Substitutions in a nanobody designed against Gar1

The target is the H/ACA RNA-protein complex protein Gar1, from the TACK group of archaea.

Target sequence: MESKPRLGAALHVSSSSGNLILKAEGKIRIGDAVYDGDGAKVGTVFDIFGPVSTPFVSVKPRVNAPERYVGAPLFSSRGRG

Starting nanobody, numbered sequentially rather than by an antibody scheme: QVQLQESGGGLVQPGGSLRLSCAASGSSFYIDIMGWYRQVPGKERELVATIIGETEKVFADSARGRFTISRGNAKNTVYLQMNNLKPEDTAVYYCWSYDDGYPGGQTWGQGTQVTVSS

Computed backbone of the complex, before any changes:
């Protein structure tokens, strides 16, 4: 049984957007759903920026107080379509 | 209209040090993501270091242990301290910022040349 791919750990909440910022550890696309370690949806990929091979990711949160995820692993929508 | 101005480049001997500075203008707001890329002619720009917020730092493998990135006392100012420089570090260094609060949020400086040669 395949587990959801780790997207990376949340590093920061952007002061301008409120989005979670992380460094991607795998493939991602704008619009992909993002989940916490319990499988609950945290938000969606809003933008991808920085280096081509190891980009940074901005995640638009669907949860309140996204700061609580800083330092926590987040997971991609891969395998859920 | 964020504008980035780099300074501090120059010629240095192997083993030497340089400190690059970047100041952003055109924004009264805190820029969460600032950093440095470099480019050798004929190659793509590569990340050197990024500072995210006040404390989160990401380095390329080639920079880890030799370079540090910090924010200055002046708003939206960052420094790249480069120690133990090698000929392989010769490149044009670009300040870079990203603000995901609006479309096209990436901004690049004009670049400053760093040359490491005996």
């Amino acid at each position: 049984m395949e587990s959801k791919p780790r997207l990376g750990a949340a590093l920061h909440v952007s002061s301008s957007s409120g989005n979670l910022i992380l460094k991607a550890e795998g493939k991602i696309r704008i619009g992909d759903a993002v989940y916490d370690g319990d499988g609950a949806k945290v938000g969606t990929v809003f933008d991808i920026f920085g280096p081509v091979s190891t980009p940074f990711v901005s995640v638009k949160p669907r949860v309140n107080a996204p700061e609580r995820y800083v330092g926590a692993p987040l997971f991609s929508s891969r395998g859920r379509g | 209209q964020v504008q980035l101005q780099e300074s501090g480049g120059g010629l240095v001997q192997p083993g030497g040090s340089l400190r690059l500075s970047c100041a952003a203008s055109g924004s009264s707001f805190y820029i969460d993501i600032m950093g440095w890329y470099r480019q050798v002619p004929g190659k793509e720009r590569e990340l050197v270091a990024t500072i995210i917020g006040e404390t989160e730092k990401v380095f390329a493998d080639s920079a880890r242990g030799r370079f540090t990135i910090s924010r200055g006392n002046a708003k939206n100012t960052v420094y790249l301290q480069m120690n133990n420089l090698k000929p392989e570090d010769t490149a044009v260094y670009y300040c870079w910022s990203y603000d995901d609060g609006y479309p096209g949020g990436q901004t690049w400086g004009q670049g400053t040349q760093v040359t490491v040669s005996s």

All structures and binding outcomes here are predictions from computed models of the complex, not measurements.

Trial 1 is E56I/V58I, in the binder's CDR2. E56 lies against the target's L11, and V58 against its K23 and F56. In this variant, the predicted bond with the target is stronger than in the starting design. The isoleucines keep the same partners, while binder D100 loses a hydrogen bond to target S16. Nonpolar bulk probably suits leucine and phenylalanine neighbors, though neither substitution can be credited alone. Both enter the running best.

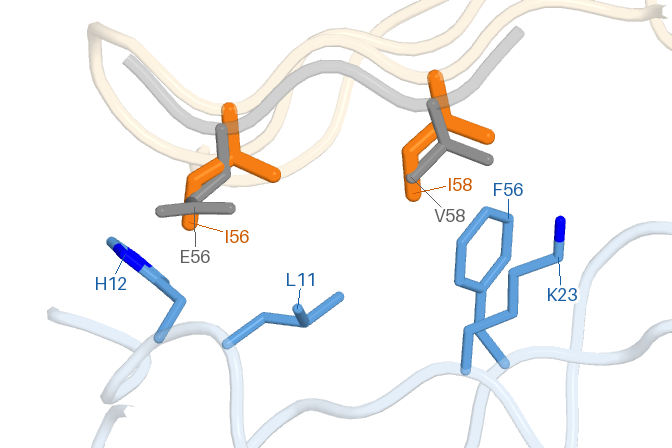
E56I and V58I near target L11, H12, K23 and F56, with old side chains in gray, new ones in orange and target residues in blue. Throughout, dashed lines are the polar contacts of just the one model drawn; the text follows the consensus of the predictions, so the two can differ.

Trial 2 is T50I/G101R/G105A. T50, in CDR2, touches target F56. In CDR3, G101 grazes target S16 and S17, and G105 has no lasting contact. Put simply, the trio is predicted to make this binder stick more tightly. I50 offers F56 a wholly nonpolar side chain, R101 rests along both serines, and A105 still has no steady partner. Binder P103 reaches target F46, and the backbones of Y30 and D32 bond to S16, although a few contacts lapse, including I58 with K23. Better coverage of the target's serine loop and of F56 may explain the gain. All three are carried forward.

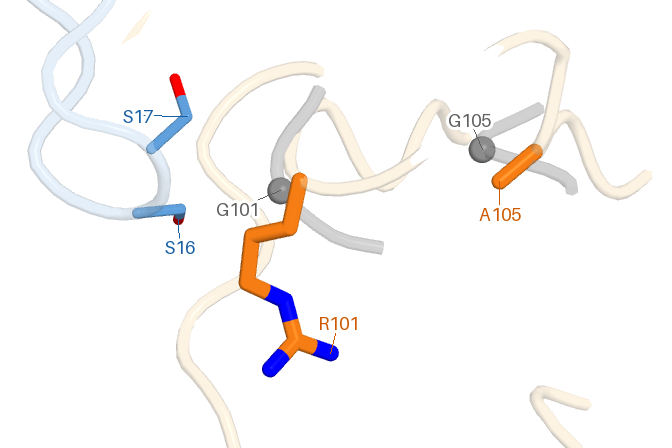
G101R and G105A, shown with target S16 and S17.

Trial 3 is D32E/Y102P. D32, in CDR1, hydrogen bonds to target H12, S14 and S15, while Y102, in CDR3, only brushes F46 and D47. Provided both are present, the binder's hold is expected to loosen. E32 keeps those bonding partners but no longer nestles against H12. P102 meets F46, but binder P103 leaves it, and the G104 backbone loses its bond to D47. Proline may reshape CDR3, or glutamate may be too long. The pair is dropped.

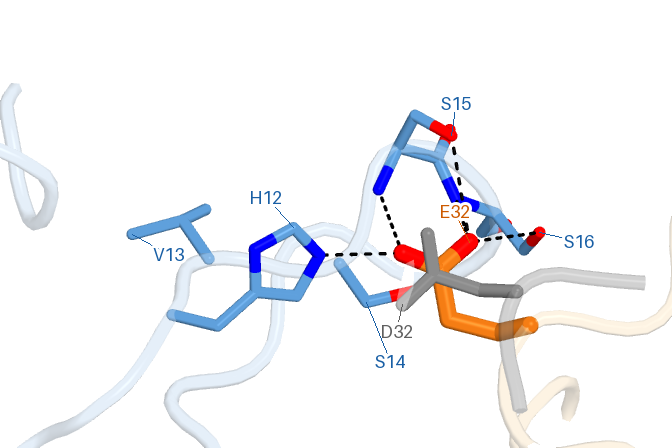
D32E beside the target stretch from H12 to S16.

Trial 4 is Y30Q/P103H/G104R. Y30 in CDR1 and G104 in CDR3 bond through their backbones to target S16 and D47, respectively, and P103 lies against F46. Think of this set as a predicted downgrade to binding. Those contacts all survive, and H103 adds a bond to the F46 backbone, so the contacts do not explain the result. The running best stays.

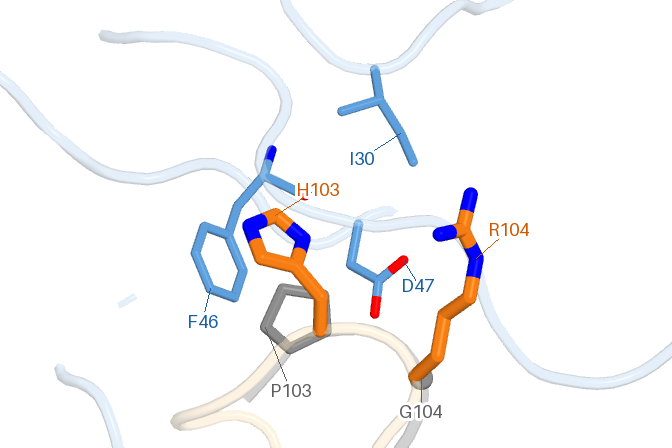
P103H and G104R, shown with target I30, F46 and D47.

Trial 5 is I52L, at a CDR2 position touching target H12, I21 and F56. Due to I52L, the modeled interaction is reinforced. Leucine keeps H12 and I21 and trades F56 for L11, and the backbone of binder G53 gains a hydrogen bond to H12. Since the two side chains are isomers, shape is the likely cause: branching farther from the backbone may let CDR2 settle against this target strand. L52 joins the running best.

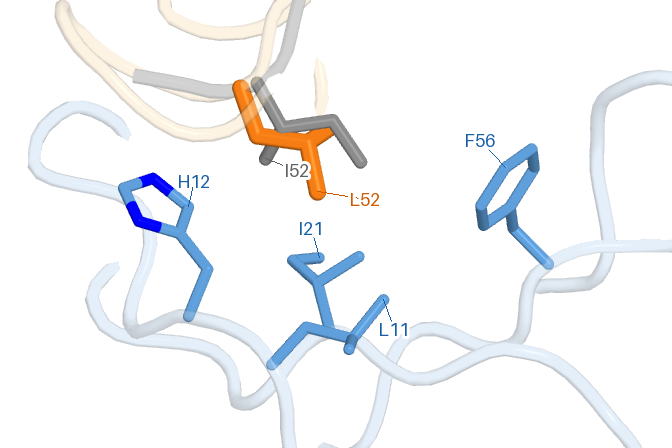
I52L among target L11, H12, I21 and F56.

Trial 6 is I58V/R101Y. Binder I58 touches target F56, and R101 lies along S16 and S17. My guess, going by the prediction, is that the pair weakens binding. V58 still meets F56, but Y101 only skims the serines and F46. A rigid ring may follow the serine loop less well than flexible arginine, and valine offers less surface. Neither is kept.

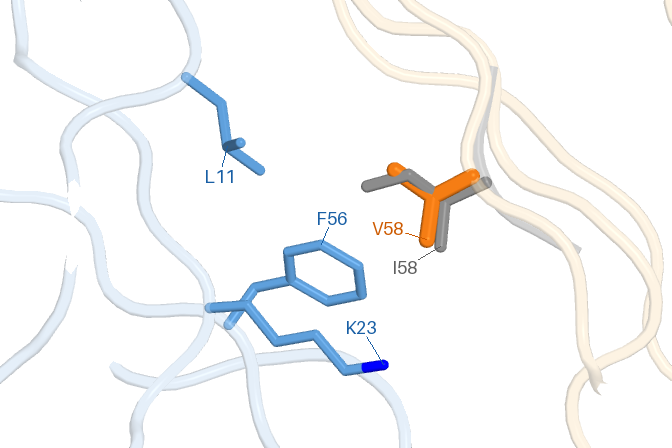
I58V, shown with target L11, K23 and F56.

Trial 7 is I56M. In the running best, binder I56 has only glancing contact with target L11 and H12. In the I56M variant, the predicted bond with the target is about as strong as in the running best. Methionine just brushes L11, suggesting a peripheral position where either nonpolar side chain serves. I56 stays.

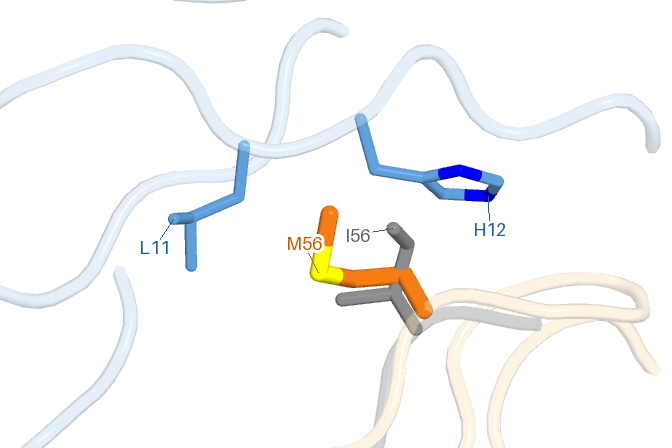
I56M near target L11 and H12.

Trial 8 is L52Q, replacing the leucine that sits against target L11, H12 and I21. Put simply, L52Q makes the modeled binder stick less tightly. Glutamine retains only H12. Binder I56 now touches H12 too, but the bonds from G53 to H12 and from D32 to S14 disappear. A polar amide is probably a poor partner for L11 and I21, so leucine remains.

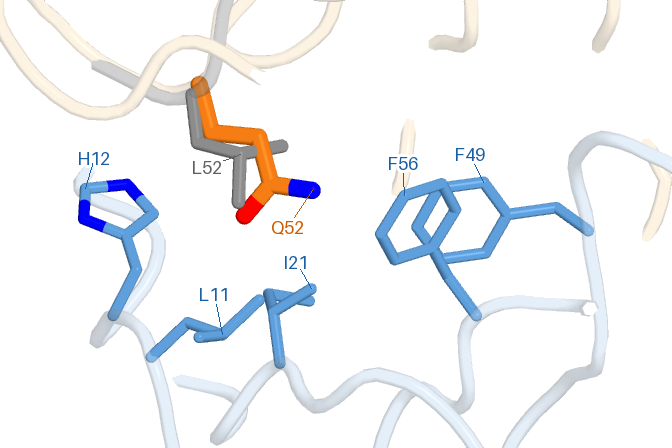
L52Q among target L11, H12, I21, F49 and F56.

Trial 9 is D32E alone. The aspartate bonds to target H12, S14 and S15, and through its own backbone to S16. Provided D32E is present, the binder's hold is predicted to loosen. Glutamate keeps its bonds to H12 and S15 but loses those to S14 and S16, and binder G53 lets go of H12. The charge is unchanged, so the extra methylene probably spoils the geometry. D32 stays.

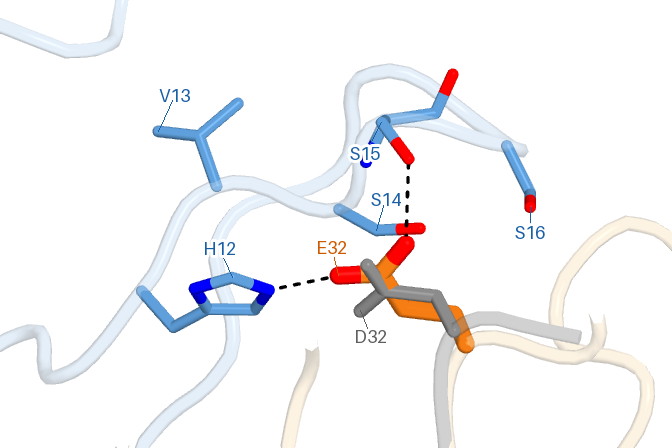
D32E, shown with target H12, V13, S14, S15 and S16.

Trial 10 is D32T/Y98R. D32 holds target H12 and the serine loop, while Y98, in CDR3, hydrogen bonds to D47 and lies against D47 and F49. Think of this pair as a large downgrade to predicted binding. R98 forms a salt bridge with D47, bonds to the I48 backbone and still touches F49. T32 bonds to the serine loop but loses H12, and the backbone bonds from binder Y30 and G53 vanish. The new salt bridge apparently cannot offset the losses, though either substitution could contribute to them. Both are discarded.

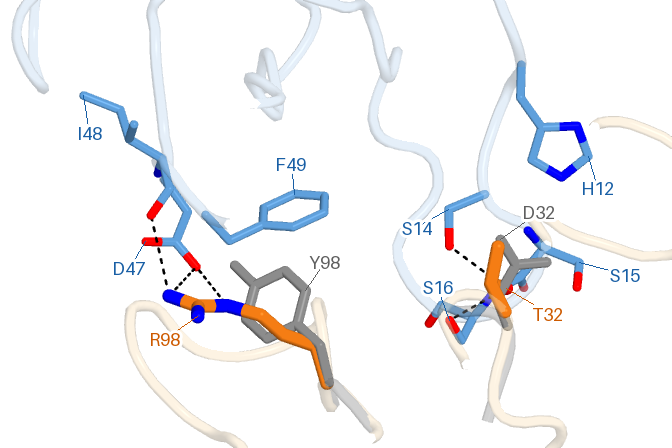
D32T and Y98R, shown with target H12, S14, S15, S16, D47 and F49.

Trial 11 is I31Y/G53L. I31, in CDR1, grazes target S16, and the G53 backbone bonds to H12. Due to these substitutions, the modeled interaction is severely undermined. Y31 finds no steady partner, and L53 leans on H12 without the backbone bond. Binder D32 loses its snug fit against H12 and S14 and its backbone bond to S16. A side chain at 53 may crowd this region, though Y31 could share the blame. Neither is kept.

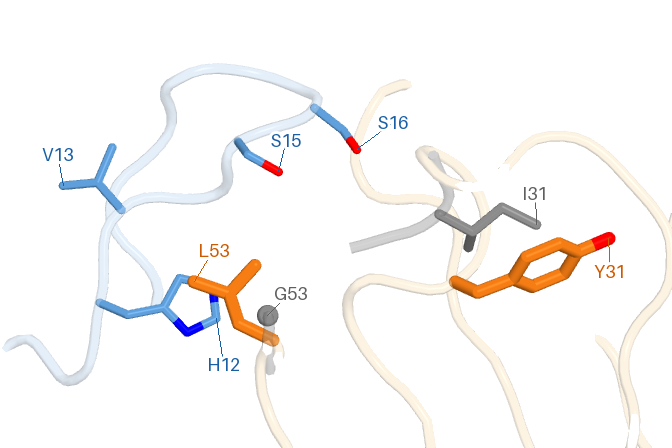
I31Y and G53L near target H12, V13, S15 and S16.

Trial 12 is D32T/Y98F/D100Y. D32 bonds to target H12, S14 and S15, Y98 to D47, and D100, in CDR3, to S14 and S17. My guess from the modeling is that this set greatly weakens binding. The model cannot place the binder reliably, so no new contacts can be described. Removing both carboxylates and the Y98 hydroxyl plausibly strips away too much polar anchoring at once. The running best stands.

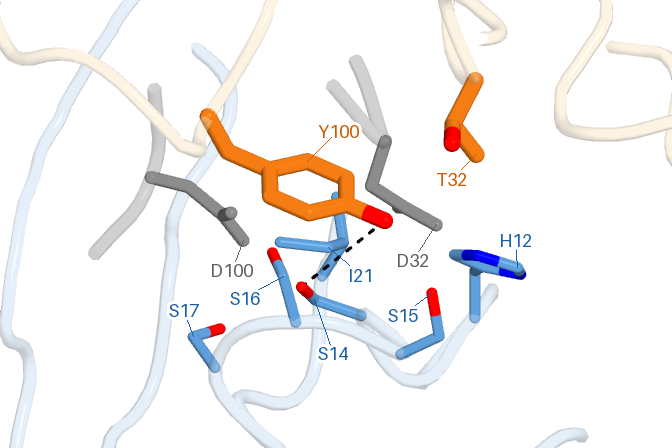
D32T and D100Y, shown with target H12, S14 to S17 and I21.

Trial 13 is P103S, replacing the CDR3 proline that rests on target F46. In the P103S variant, the computed bond with the target is roughly as strong as in the running best. Serine gives up F46 and hydrogen bonds to D47 instead, perhaps an even exchange. P103 is retained.

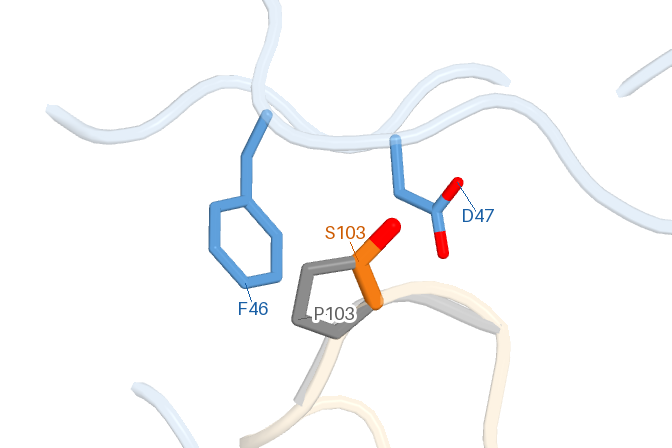
P103S beside target F46 and D47.

Trial 14 is L52S, again at the leucine contacting target L11, H12 and I21. Put simply, L52S is predicted to make this binder stick far less tightly. Serine hydrogen bonds to H12 but loses L11 and I21. Binder I56 comes against H12, while D32 fits it less closely. The new bond probably cannot repay the nonpolar surface left uncovered, and L52 stays.

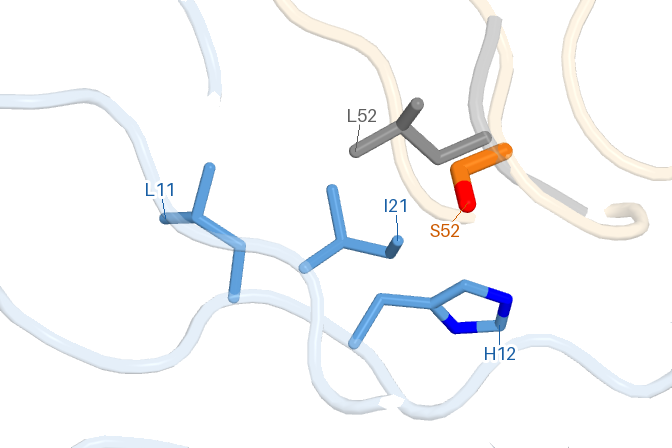
L52S among target L11, H12 and I21.

Trial 15 is G53N/I58L, both in CDR2. The G53 backbone bonds to target H12, and I58 touches F56. Provided both are present, the binder's hold is expected to loosen sharply. N53 touches and bonds to H12, L58 keeps F56, and binder I56 gains L11, but L52 loses I21. As with G53L, a side chain at 53 may displace its neighbors, though I58L is not ruled out. The pair is dropped.

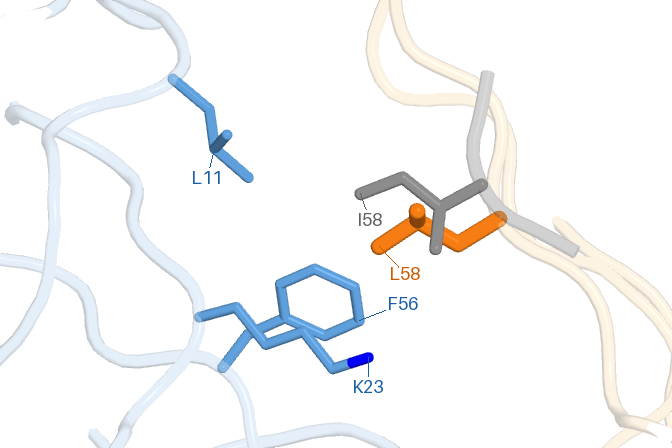
I58L, shown with target L11, K23 and F56.

Trial 16 is L52E, at the same position against target L11, H12 and I21. Think of L52E as a major downgrade to predicted binding. Glutamate only skims these residues and F56. Binder D32 loses its close fit with H12 and its bond to S14, and G53 loses its bond to H12. A charged group is probably costly to bury on this largely nonpolar patch. Leucine is kept.

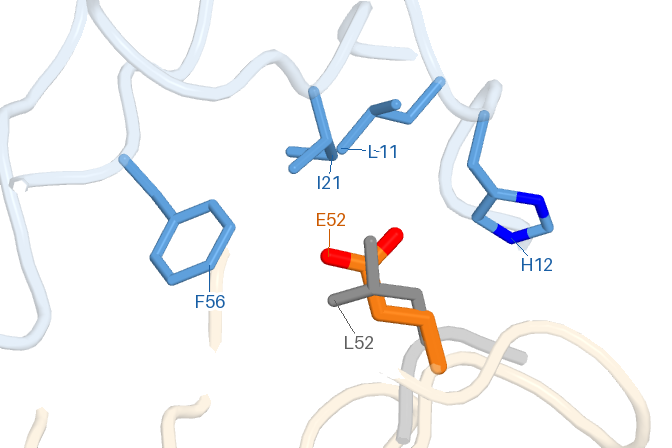
L52E among target L11, H12, I21 and F56.

Trial 17 is D32S/D100T. Binder D32 bonds to target H12, S14 and S15, and D100 to S14 and S17. Due to this pair, the computed interaction is badly undermined. S32 bonds only to H12 and S14, and the backbone bonds from binder Y30 and G53 are lost. T100 keeps its partners and adds S16 and N19, so the losses appear to center on position 32, although the effects cannot be separated. Both aspartates stay.

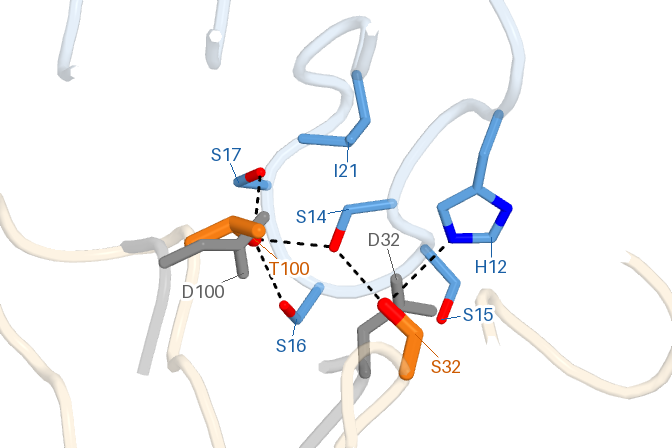
D32S and D100T, shown with target H12, S14 to S17 and I21.

Trial 18 is Y98M/D100N, both in CDR3. Y98 engages target D47 and F49, and D100 bonds to S14 and S17. My guess, based on the model, is that the pair weakens binding greatly. M98 keeps F49 but loses D47, and N100 keeps S17 but trades S14 for target S58. In CDR1, Y30 loses its bond to S16 and D32 a bond to S15. Altered CDR3 anchors may shift the whole binder. Neither is kept.

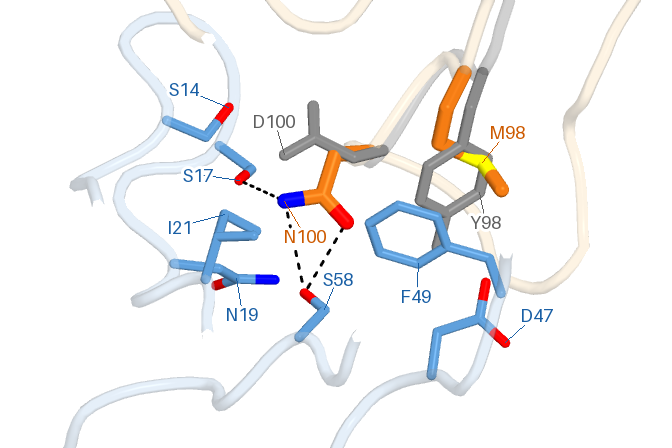
Y98M and D100N, shown with target S14, S17, N19, D47, F49 and S58.

The best design overall comes from trial 5 and carries T50I/I52L/E56I/V58I/G101R/G105A. It is predicted to bind far better than the starting design, with a confidently modeled interface.

Final sequence: QVQLQESGGGLVQPGGSLRLSCAASGSSFYIDIMGWYRQVPGKERELVAIILGETIKIFADSARGRFTISRGNAKNTVYLQMNNLKPEDTAVYYCWSYDDRYPGAQTWGQGTQVTVSS

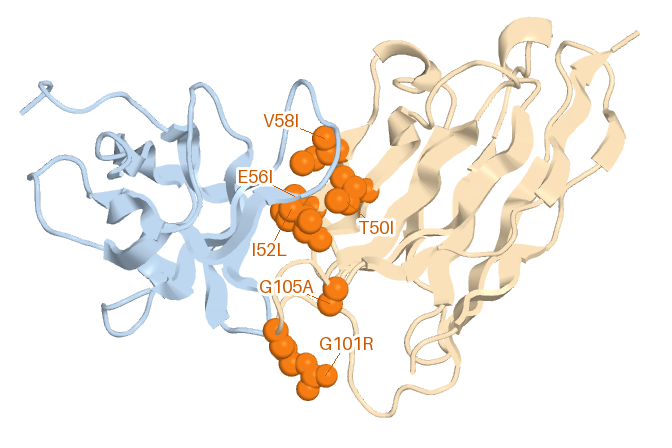
The whole final complex, with the target in pale blue, the binder in pale orange and side chains that differ from the start as orange spheres.

The predictions favor a binder that pairs nonpolar packing with well-placed hydrogen bonds. Against target L11, H12 and I21, they favor leucine at binder position 52, with isoleucine behind it and polar or charged residues to be avoided. Isoleucines at 50 and 58 cover target F56. Binder I33 and W96 cover target F49, and framework L47 meets P51, though those positions go untested.

At target H12 and the S14 to S17 loop, the predictions favor aspartate at 32, where even glutamate does worse. They also support D100 and R101 along that loop, glycine at 53 with its backbone bond to H12, and tyrosine at 98 to engage both D47 and F49, although these preferences rest on combined substitutions. Position 56 tolerates methionine, and 103 tolerates serine. Above all, the predictions argue against gaining a hydrogen bond or salt bridge at the expense of the leucine packing or the network around H12.